The target is an HTH marR-type domain-containing protein, from a family of helix-turn-helix transcriptional regulators.

Target sequence: MILNRVSAALARSGRIADTAIREALAARGLKPGHAHVLSLLAERGRLSQRALLEELGVDPSVLVTLLNVLEDRGLVTRRRDPRDRRRHIVEISADGVALVAEVDEAVLAVEKELFADLDQEEVRTLRALLDRIAAADARACTE

The binder is a nanobody (VHH), starting from this sequence: DVQLVESGGGLVQPGGSLRLSCAASESYLSSKLMAWYRQGPGEQRELVAVIFSDDFQVYADSVKGRFTISRDNAKNMVYLLMSNLRPEDTAVYYCNRLIRGPWGQGTQVTVSS

A model of the two together, with the target as the first chain:
């Protein structure tokens, strides 16, 4: 067993966080893909479907499925791009913005519990270390 | 450090209008989204309106057609024009970014006959 290695500890902690976050999303009827779309839109207000595909890195049919769910719930709307009517613009609604804020609050509550034994400097250090790991992986993929 | 100061509230009769203002203490707003929230007595704070950096606007259903959010980046101001006010609009109104942070004092709007 490799349970004492840092990589194993990281994987175990990651599963704990992922489970808690998925539960918080599920309580609001969301899957991670829905939350990702809403988060991008909450920042920008509206994005083309092409921009969403680029940001999410998913197949077009997967994005259409995500958008159907979100639109059926009144969280986004799709309308034709006035500059090119073959393209669609996805716009967040006020309900969508409010749900993103609610989800953000729920995730912060999860983090408060998960990091209860860490001070703020330790949390900032953890974030910086995780970002460095992610950056190294991105370079490996492109080289 | 940036402070956001709300103003323009007051007592108004049903059907009346008010314009709320939100001033930043320094040049701040040209690339930021801004929002108005409100909190009625004993209620949770709720989103009322959002204006995005490209001037796209969204509104809560309860205020659609009656409220207009706008901004003036040269003056570092965000506004909420409220028309056809109802007693249900009585609340403390706050401006903020979508991302949570410390809330200011807000501005009281009271709609009463």
């Amino acid at each position: 067993m490799i349970l004492n290695r840092v990589s194993a500890a990281l994987a175990r902690s990651g599963r704990i966080a992922d489970t808690a976050i998925r539960e918080a999303l599920a309580a609001r009827g969301l899957k991670p893909g829905h939350a990702h779309v809403l988060s991008l839109l909450a920042e920008r207000g509206r994005l083309s479907q092409r921009a969403l595909l680029e940001e999410l890195g998913v197949d077009p049919s997967v994005l259409v499925t995500l958008l159907n769910v979100l639109e059926d719930r009144g969280l986004v709307t799709r309308r034709r791009d006035p500059r090119d009517r073959r393209r669609h613009i996805v716009e967040i609604s006020a309900d969508g913005v409010a749900l993103v804020a609610e989800v953000d609050e729920a995730v912060l509550a999860v983090e408060k519990e998960l990091f209860a034994d860490l001070d703020q400097e330790e949390v900032r250090t953890l974030r910086a270390l995780l970002d460095r790991i992610a950056a190294a992986d991105a370079r490996a993929c492109t080289e | 450090d940036v402070q956001l100061v709300e103003s323009g509230g007051g007592l108004v009769q049903p059907g009346g209008s008010l314009r709320l203002s939100c001033a930043a203490s320094e040049s701040y707003l040209s690339s930021k989204l801004m929002a108005w929230y409100r909190q009625g007595p004993g209620e949770q704070r709720e989103l009322v309106a959002v204006i995005f950096s490209d001037d796209f606007q969204v509104y809560a259903d309860s205020v659609k057609g009656r409220f207009t959010i706008s901004r003036d980046n040269a003056k570092n101001m965000v506004y909420l024009l409220m028309s056809n006010l109802r007693p249900e609009d009585t609340a403390v109104y706050y401006c903020n970014r979508l991302i949570r942070g410390p809330w200011g004092q807000g501005t009281q709007v009271t709609v009463s006959s």

The site on the target joins the end of a helix (Leu41 to Arg44), a loop at Gly45 and strand residues Arg46, Glu91 and Ile92. It continues through Ser93 to a helix bearing Ala94, Val97, Ala98 and Glu105. Numbering is sequential along each chain and follows no antibody scheme.

At the start, the nanobody's CDR2 covers the target's loop and strands, while its framework Leu47 and CDR3 Leu98 rest against target Val97. All structures and effects on binding described here are computed predictions, not measurements.

## Candidate 1: F52W + G101K

In the starting design, the first parent, CDR2 Phe52 lies against target Arg44 and Gly45, and CDR3 Gly101 makes no lasting contact. The candidate outperforms it in silico and becomes the parent.

Trp52 keeps those contacts, reaches target Ala42, Ile92 and Val97, and hydrogen-bonds to the backbone at Ala42 and Glu43. Lys101 finds no partner. The larger ring and its NH donor probably suit the exposed carbonyls of a helix end, though neither change is tested alone.

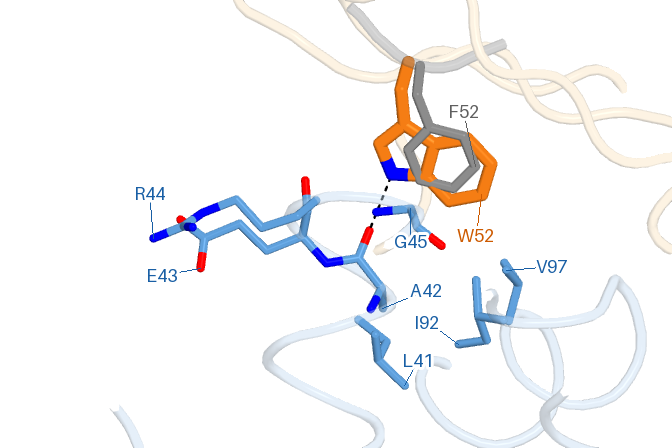
F52W, with the old side chain in gray, the new one in orange and the target in blue, including Ala42, Glu43, Arg44, Gly45, Ile92 and Val97. Only one of the repeated predictions is pictured each time, with dashes for its possible hydrogen bonds; some don't hold up in repeat predictions, and the text doesn't count them.

## Candidate 2: W52H + D54M

The parent's Trp52 sits at the helix end, and its CDR2 neighbor Asp54 forms a salt bridge with target Arg46. Replacing both gives a large predicted loss, and the parent stays.

The nanobody can no longer be placed reliably. Histidine offers less surface than tryptophan and methionine has no charge to pair with arginine, so either could be responsible.

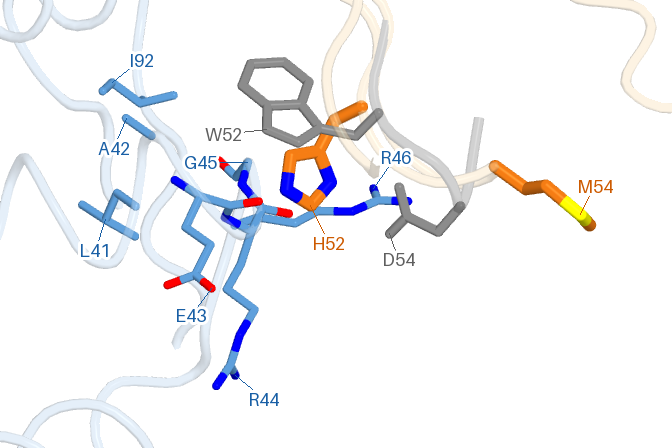
W52H + D54M laid onto the parent's pose, beside target Leu41 through Arg46 and Ile92.

## Candidate 3: L33F + D54W

Leu33 in CDR1 only grazes target Ala42, while binder Asp54 pairs with target Arg46. This candidate is predicted to bind far worse and is dropped.

No dependable pose emerges. Losing the salt bridge is a plausible cause, as is crowding by the new aromatic rings.

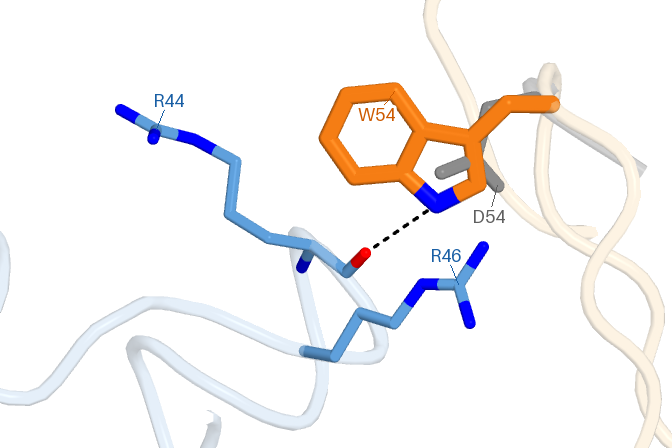
D54W beside target Arg44 and Arg46.

## Candidate 4: W52V

Binder Trp52 spans the target from the Ala42 backbone to Ile92 and Val97. Valine here is predicted to be deleterious, so tryptophan stays.

Val52 reaches only target Gly45, and the pose shifts. Binder Leu33 moves against target Ala42, Arg44 and Gly45, but binder Leu47 leaves target Ala94 and Val97, and the Asp54 salt bridge breaks. The large ring seems to set the position of the whole nanobody.

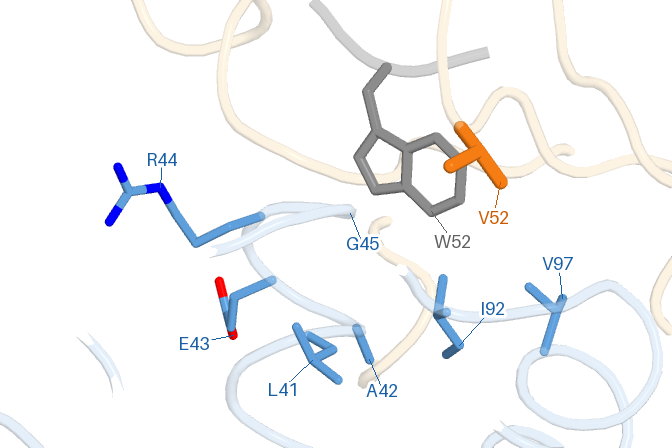
W52V with target Leu41 through Gly45, Ile92 and Val97.

## Candidate 5: I99H

Ile99 in CDR3 rests against target Asp104. Histidine brings a predicted gain and is carried forward.

His99 contacts target Ala101 and hydrogen-bonds to target Glu105. A polar ring probably suits this acidic stretch of helix better than a hydrocarbon side chain does.

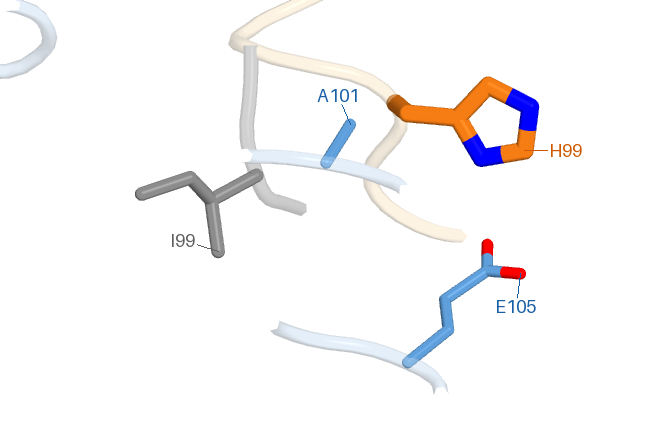
I99H near target Ala101 and Glu105, with the old binder laid onto the new pose.

## Candidate 6: F56Q + V58Y

In CDR2, Phe56 lies across target Gly45, Arg46 and Glu91, and Val58 meets target Ser93 and Ala94. The candidate underperforms by a wide margin in silico and is not kept.

Its placement is uncertain. Glutamine gives up a flat nonpolar face, and tyrosine may be too bulky for the space valine fills, but these effects cannot be separated.

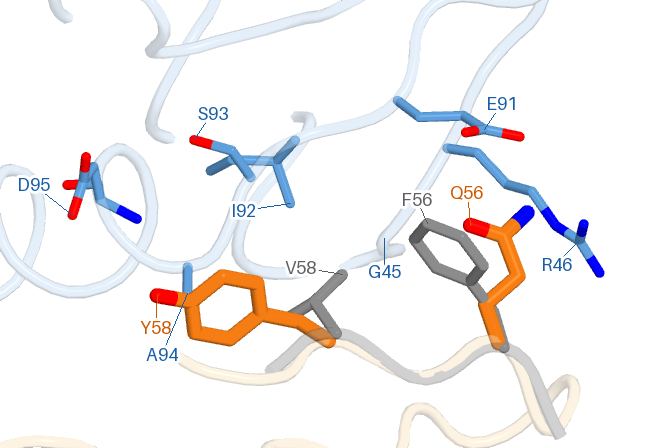
F56Q + V58Y laid onto the parent's pose, with target Gly45, Arg46 and Glu91 through Asp95.

## Candidate 7: D54I + F56L

Binder Asp54 and Phe56 both engage target Arg46, one by charge and the other by packing. The candidate is expected to be a much weaker binder, and the parent stands.

There is no trustworthy pose to inspect. Aliphatic side chains supply neither the charge nor the ring, which suggests that hydrophobicity alone is not enough here.

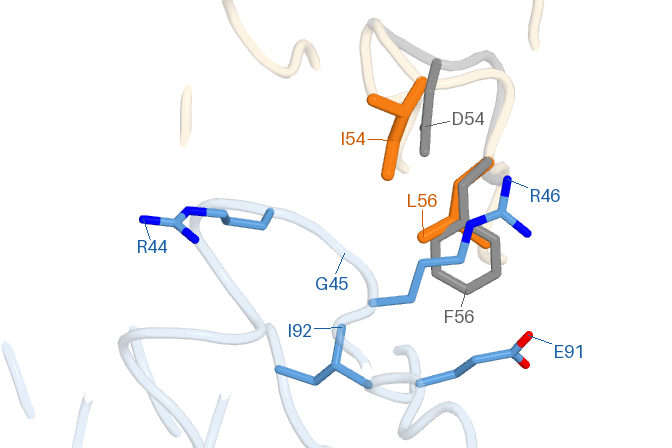
D54I + F56L laid onto the parent's pose, near target Arg44, Gly45, Arg46, Glu91 and Ile92.

## Candidate 8: F56G + Y59D

Binder Phe56 covers target Gly45, Arg46 and Glu91, whereas CDR2 Tyr59 just brushes target Ala94. The result is a predicted loss, and neither change is kept.

Gly56 retains only a faint contact with target Arg46. Asp59 still brushes Ala94, and binder Asp61 now lies near the like-charged target Asp95. Lost packing and charge repulsion may both contribute.

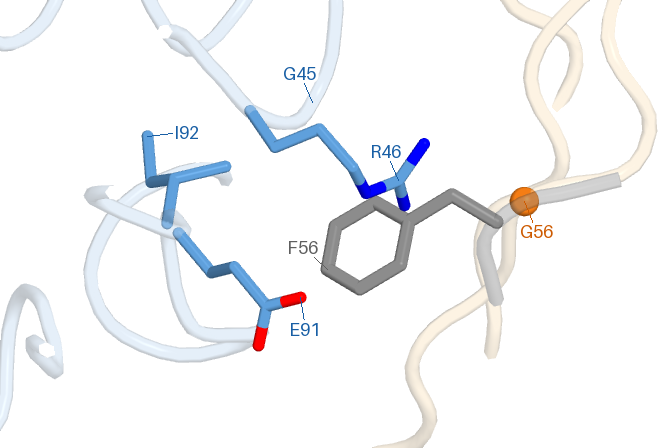
F56G with target Gly45, Arg46, Glu91 and Ile92.

## Candidate 9: L33N + H99G

Binder Leu33 lightly touches target Ala42, and binder His99 contacts target Ala101 and Glu105. This pair is predicted to bind better and gives the new parent.

Asn33 hydrogen-bonds to the backbone of target Glu43. Gly99 has no steady contact, but binder Lys101 now forms a salt bridge with target Glu105. The gain may come from the amide at the helix end, from a more flexible CDR3, or both. The histidine's contacts appear replaceable.

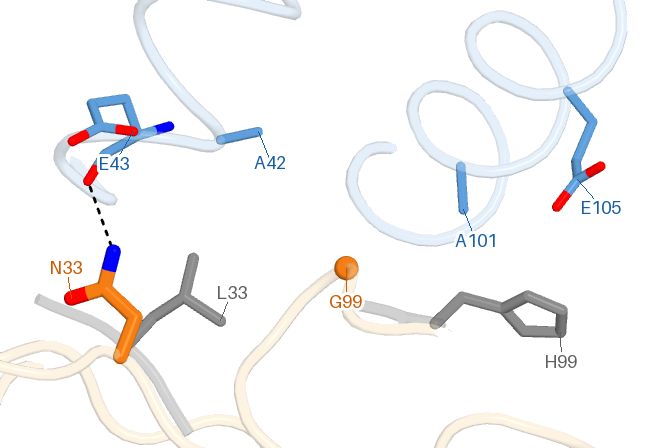
L33N + H99G with target Ala42, Glu43, Ala101 and Glu105.

## Candidate 10: S30G + Q57T

Neither Ser30 in CDR1 nor Gln57 in CDR2 touches the target consistently. The changes are predicted to be neutral and are not adopted.

The new residues also stay clear of the target, which probably explains the lack of effect.

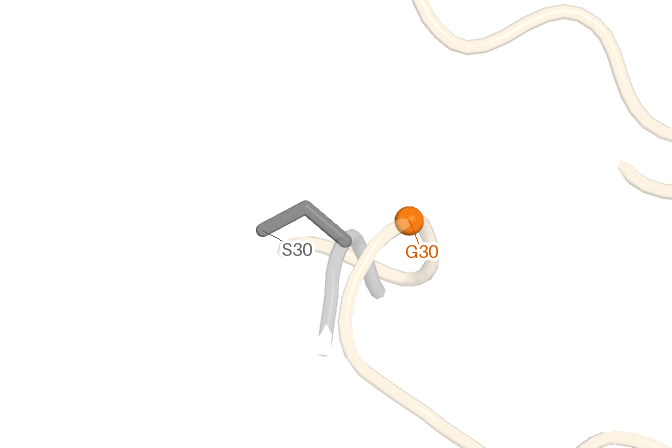
S30G, with no target residue close enough to draw.

## Candidate 11: K101Y

Binder Lys101 pairs with target Glu105. With tyrosine, the design performs about the same in silico, and lysine stays.

Tyr101 makes no lasting contact, while binder Trp52 gains packing against target Ala42. Either the salt bridge is worth little, as is common for exposed ion pairs, or the added packing offsets its loss.

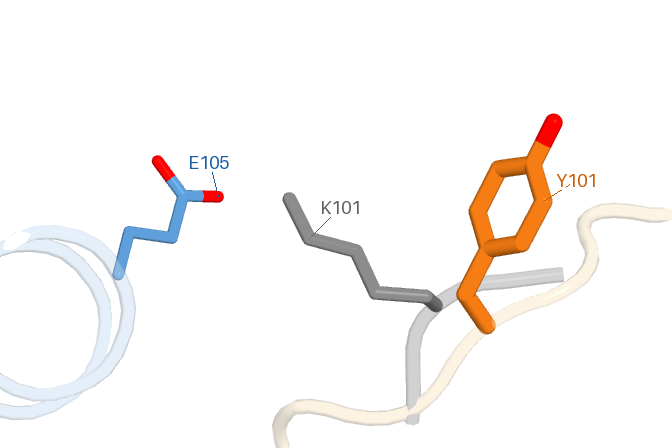
K101Y beside target Glu105.

## Candidate 12: K32Y + R100Y

Lys32 in CDR1 and Arg100 in CDR3 have no steady partners on the target. Predicted binding is essentially unchanged, and the parent is retained.

Neither tyrosine engages the target, so the extra aromatic surface apparently goes unused.

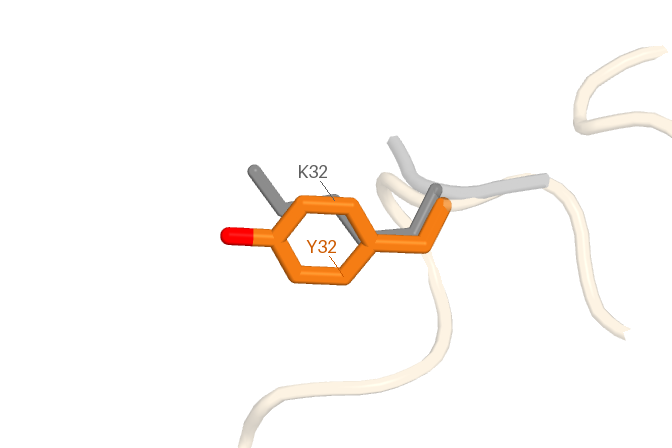
K32Y, with no target residue near enough to show.

## Candidate 13: F56N

Binder Phe56 rests on target Gly45, Arg46 and Glu91. Asparagine alone causes a large predicted loss and is discarded.

The complex has no reliable pose. This single change shows that the phenylalanine matters, probably through its flat packing surface. Glycine fares less badly in candidate 8, though with a second change, so a polar group here may carry an added cost.

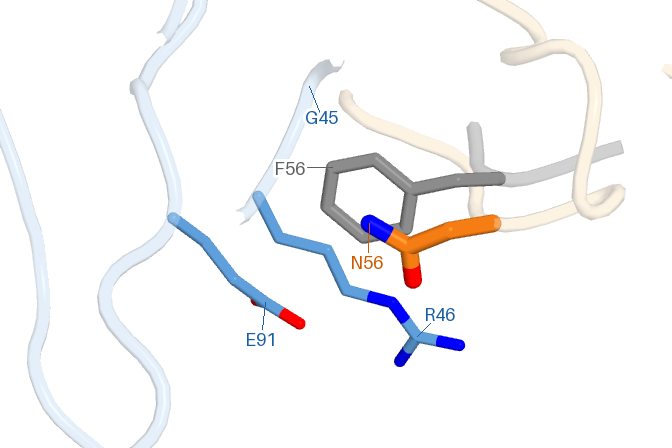
F56N with target Gly45, Arg46 and Glu91.

## Candidate 14: V50T + L98Y

CDR2 Val50 grazes target Val97, and CDR3 Leu98 sits against it. Together the changes are predicted to be strongly deleterious, so the parent stays.

Thr50 still grazes Val97, but Tyr98 instead contacts target Ala42 and Val100 and hydrogen-bonds to target Asp104. Binder Asn33 switches its backbone partner from target Glu43 to Ala42. The new contacts may fail to repay the loss of nonpolar cover over Val97.

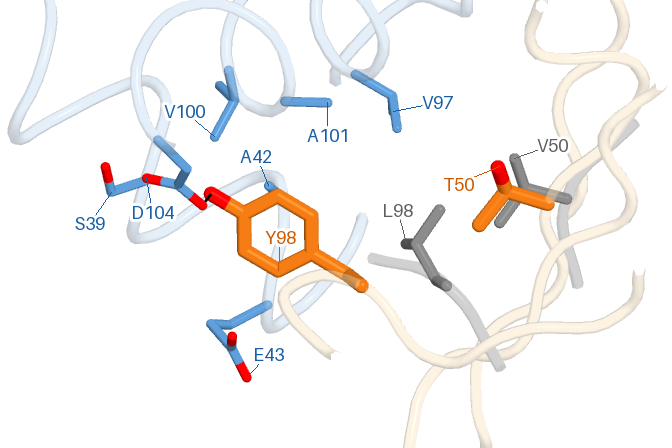
V50T + L98Y with target residues including Ala42, Glu43, Val97, Val100 and Asp104.

## Candidate 15: F56D

The ring of binder Phe56 touches target Gly45 and the oppositely charged Arg46 and Glu91. The aspartate variant is predicted to bind far worse and is set aside.

No convincing placement is found. Aspartate could in principle pair with the arginine, but it removes the ring and may be repelled by the glutamate.

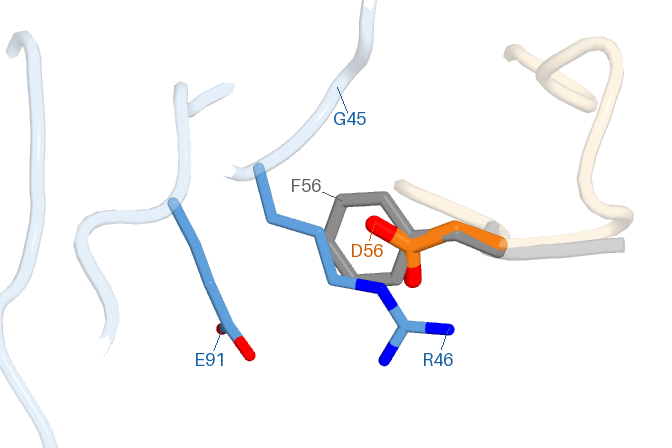
F56D laid onto the parent's pose, beside target Gly45, Arg46 and Glu91.

## Candidate 16: N33L + V58M

Binder Asn33 bonds to the backbone of target Glu43, and binder Val58 sits against target Ala94. A much weaker binder is expected, and the parent is unchanged.

The pose is unresolved. Leucine's side chain cannot make the hydrogen bond, yet earlier parents hold their pose with Leu33. The longer methionine may therefore fit poorly, although it is not tested alone.

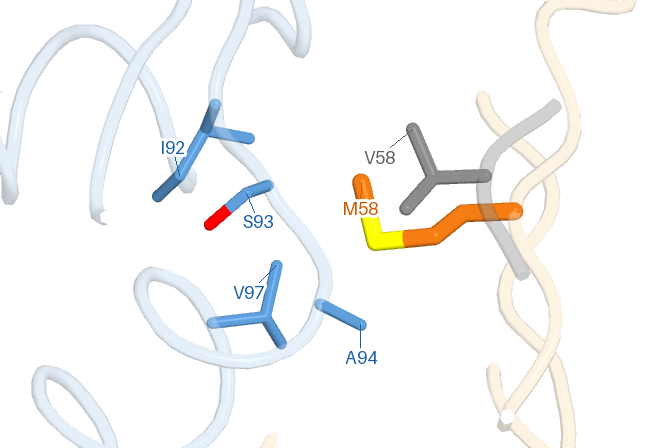
V58M with target Ile92, Ser93, Ala94 and Val97.

## Candidate 17: N33M + F56K

The parent's Asn33 holds the target backbone at Glu43, and its Phe56 covers target Gly45, Arg46 and Glu91. The candidate heavily underperforms in silico and is dropped.

Met33 makes only glancing contacts. Lys56 keeps the ring's neighbors and forms a salt bridge with target Glu91. Binder Arg97 and Arg100 pair with target Glu43, and binder Leu47 reaches target Ala98. However, binder Leu98 leaves target Val97 and binder Lys101 leaves target Glu105. The added ion pairs seem a poor trade for the ring, hydrogen bond and packing given up.

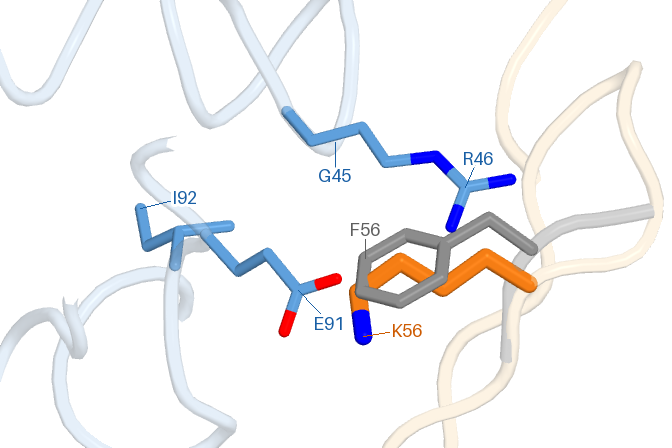
F56K with target Gly45, Arg46, Glu91 and Ile92.

## Candidate 18: V50L + F56W

Binder Val50 lies at the edge of target Val97, and binder Phe56 lies over target Gly45, Arg46 and Glu91. Enlarging both produces a large predicted loss, and neither change is kept.

Leu50 now presses against Val97, and Trp56 touches the same residues as phenylalanine. The contacts do not explain the loss.

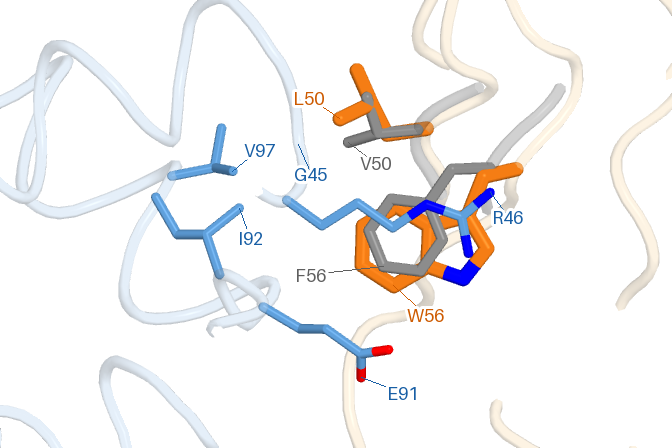
V50L + F56W with target Gly45, Arg46, Glu91, Ile92 and Val97.

## The final design and what the predictions favor

Candidate 9 is the best overall: DVQLVESGGGLVQPGGSLRLSCAASESYLSSKNMAWYRQGPGEQRELVAVIWSDDFQVYADSVKGRFTISRDNAKNMVYLLMSNLRPEDTAVYYCNRLGRKPWGQGTQVTVSS

It carries L33N + F52W + I99G + G101K and is predicted to bind far better than the starting design, with moderate confidence in the modelled interface.

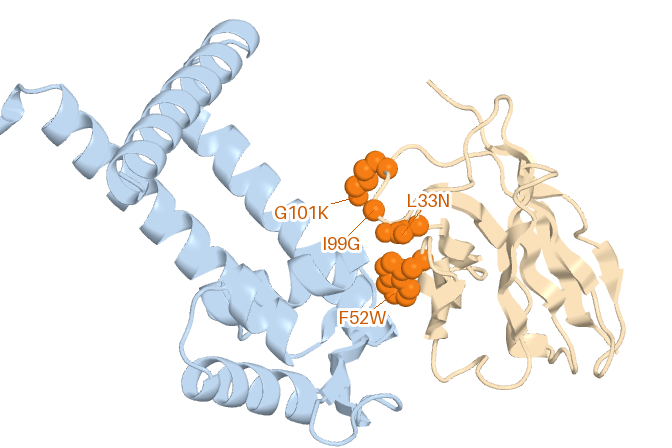
The whole final complex, with the target in pale blue, the binder in pale orange and the side chains that differ from the start as orange spheres.

The predictions favor an interface built on CDR2. Position 52 does best with tryptophan, which both packs and donates a hydrogen bond at the target's helix end. Position 56 favors phenylalanine over target Gly45, Arg46 and Glu91. Asp54 is worth keeping opposite target Arg46, although it is only ever replaced alongside another change.

Around this core, the favored design has a small polar donor, Asn33, facing the backbone of target Glu43. Its aliphatic Leu47, Val58 and Leu98 cover target Ala94 and Val97. Binder position 99 does well with histidine, or with glycine alongside Asn33, while positions 30, 32, 57, 100 and 101 tolerate the changes tried.

The predictions argue against shrinking Trp52 or putting a small polar residue in place of Phe56. Less directly, they disfavor added bulk at binder positions 50, 56, 58 and 98, and trading nonpolar packing for extra salt bridges.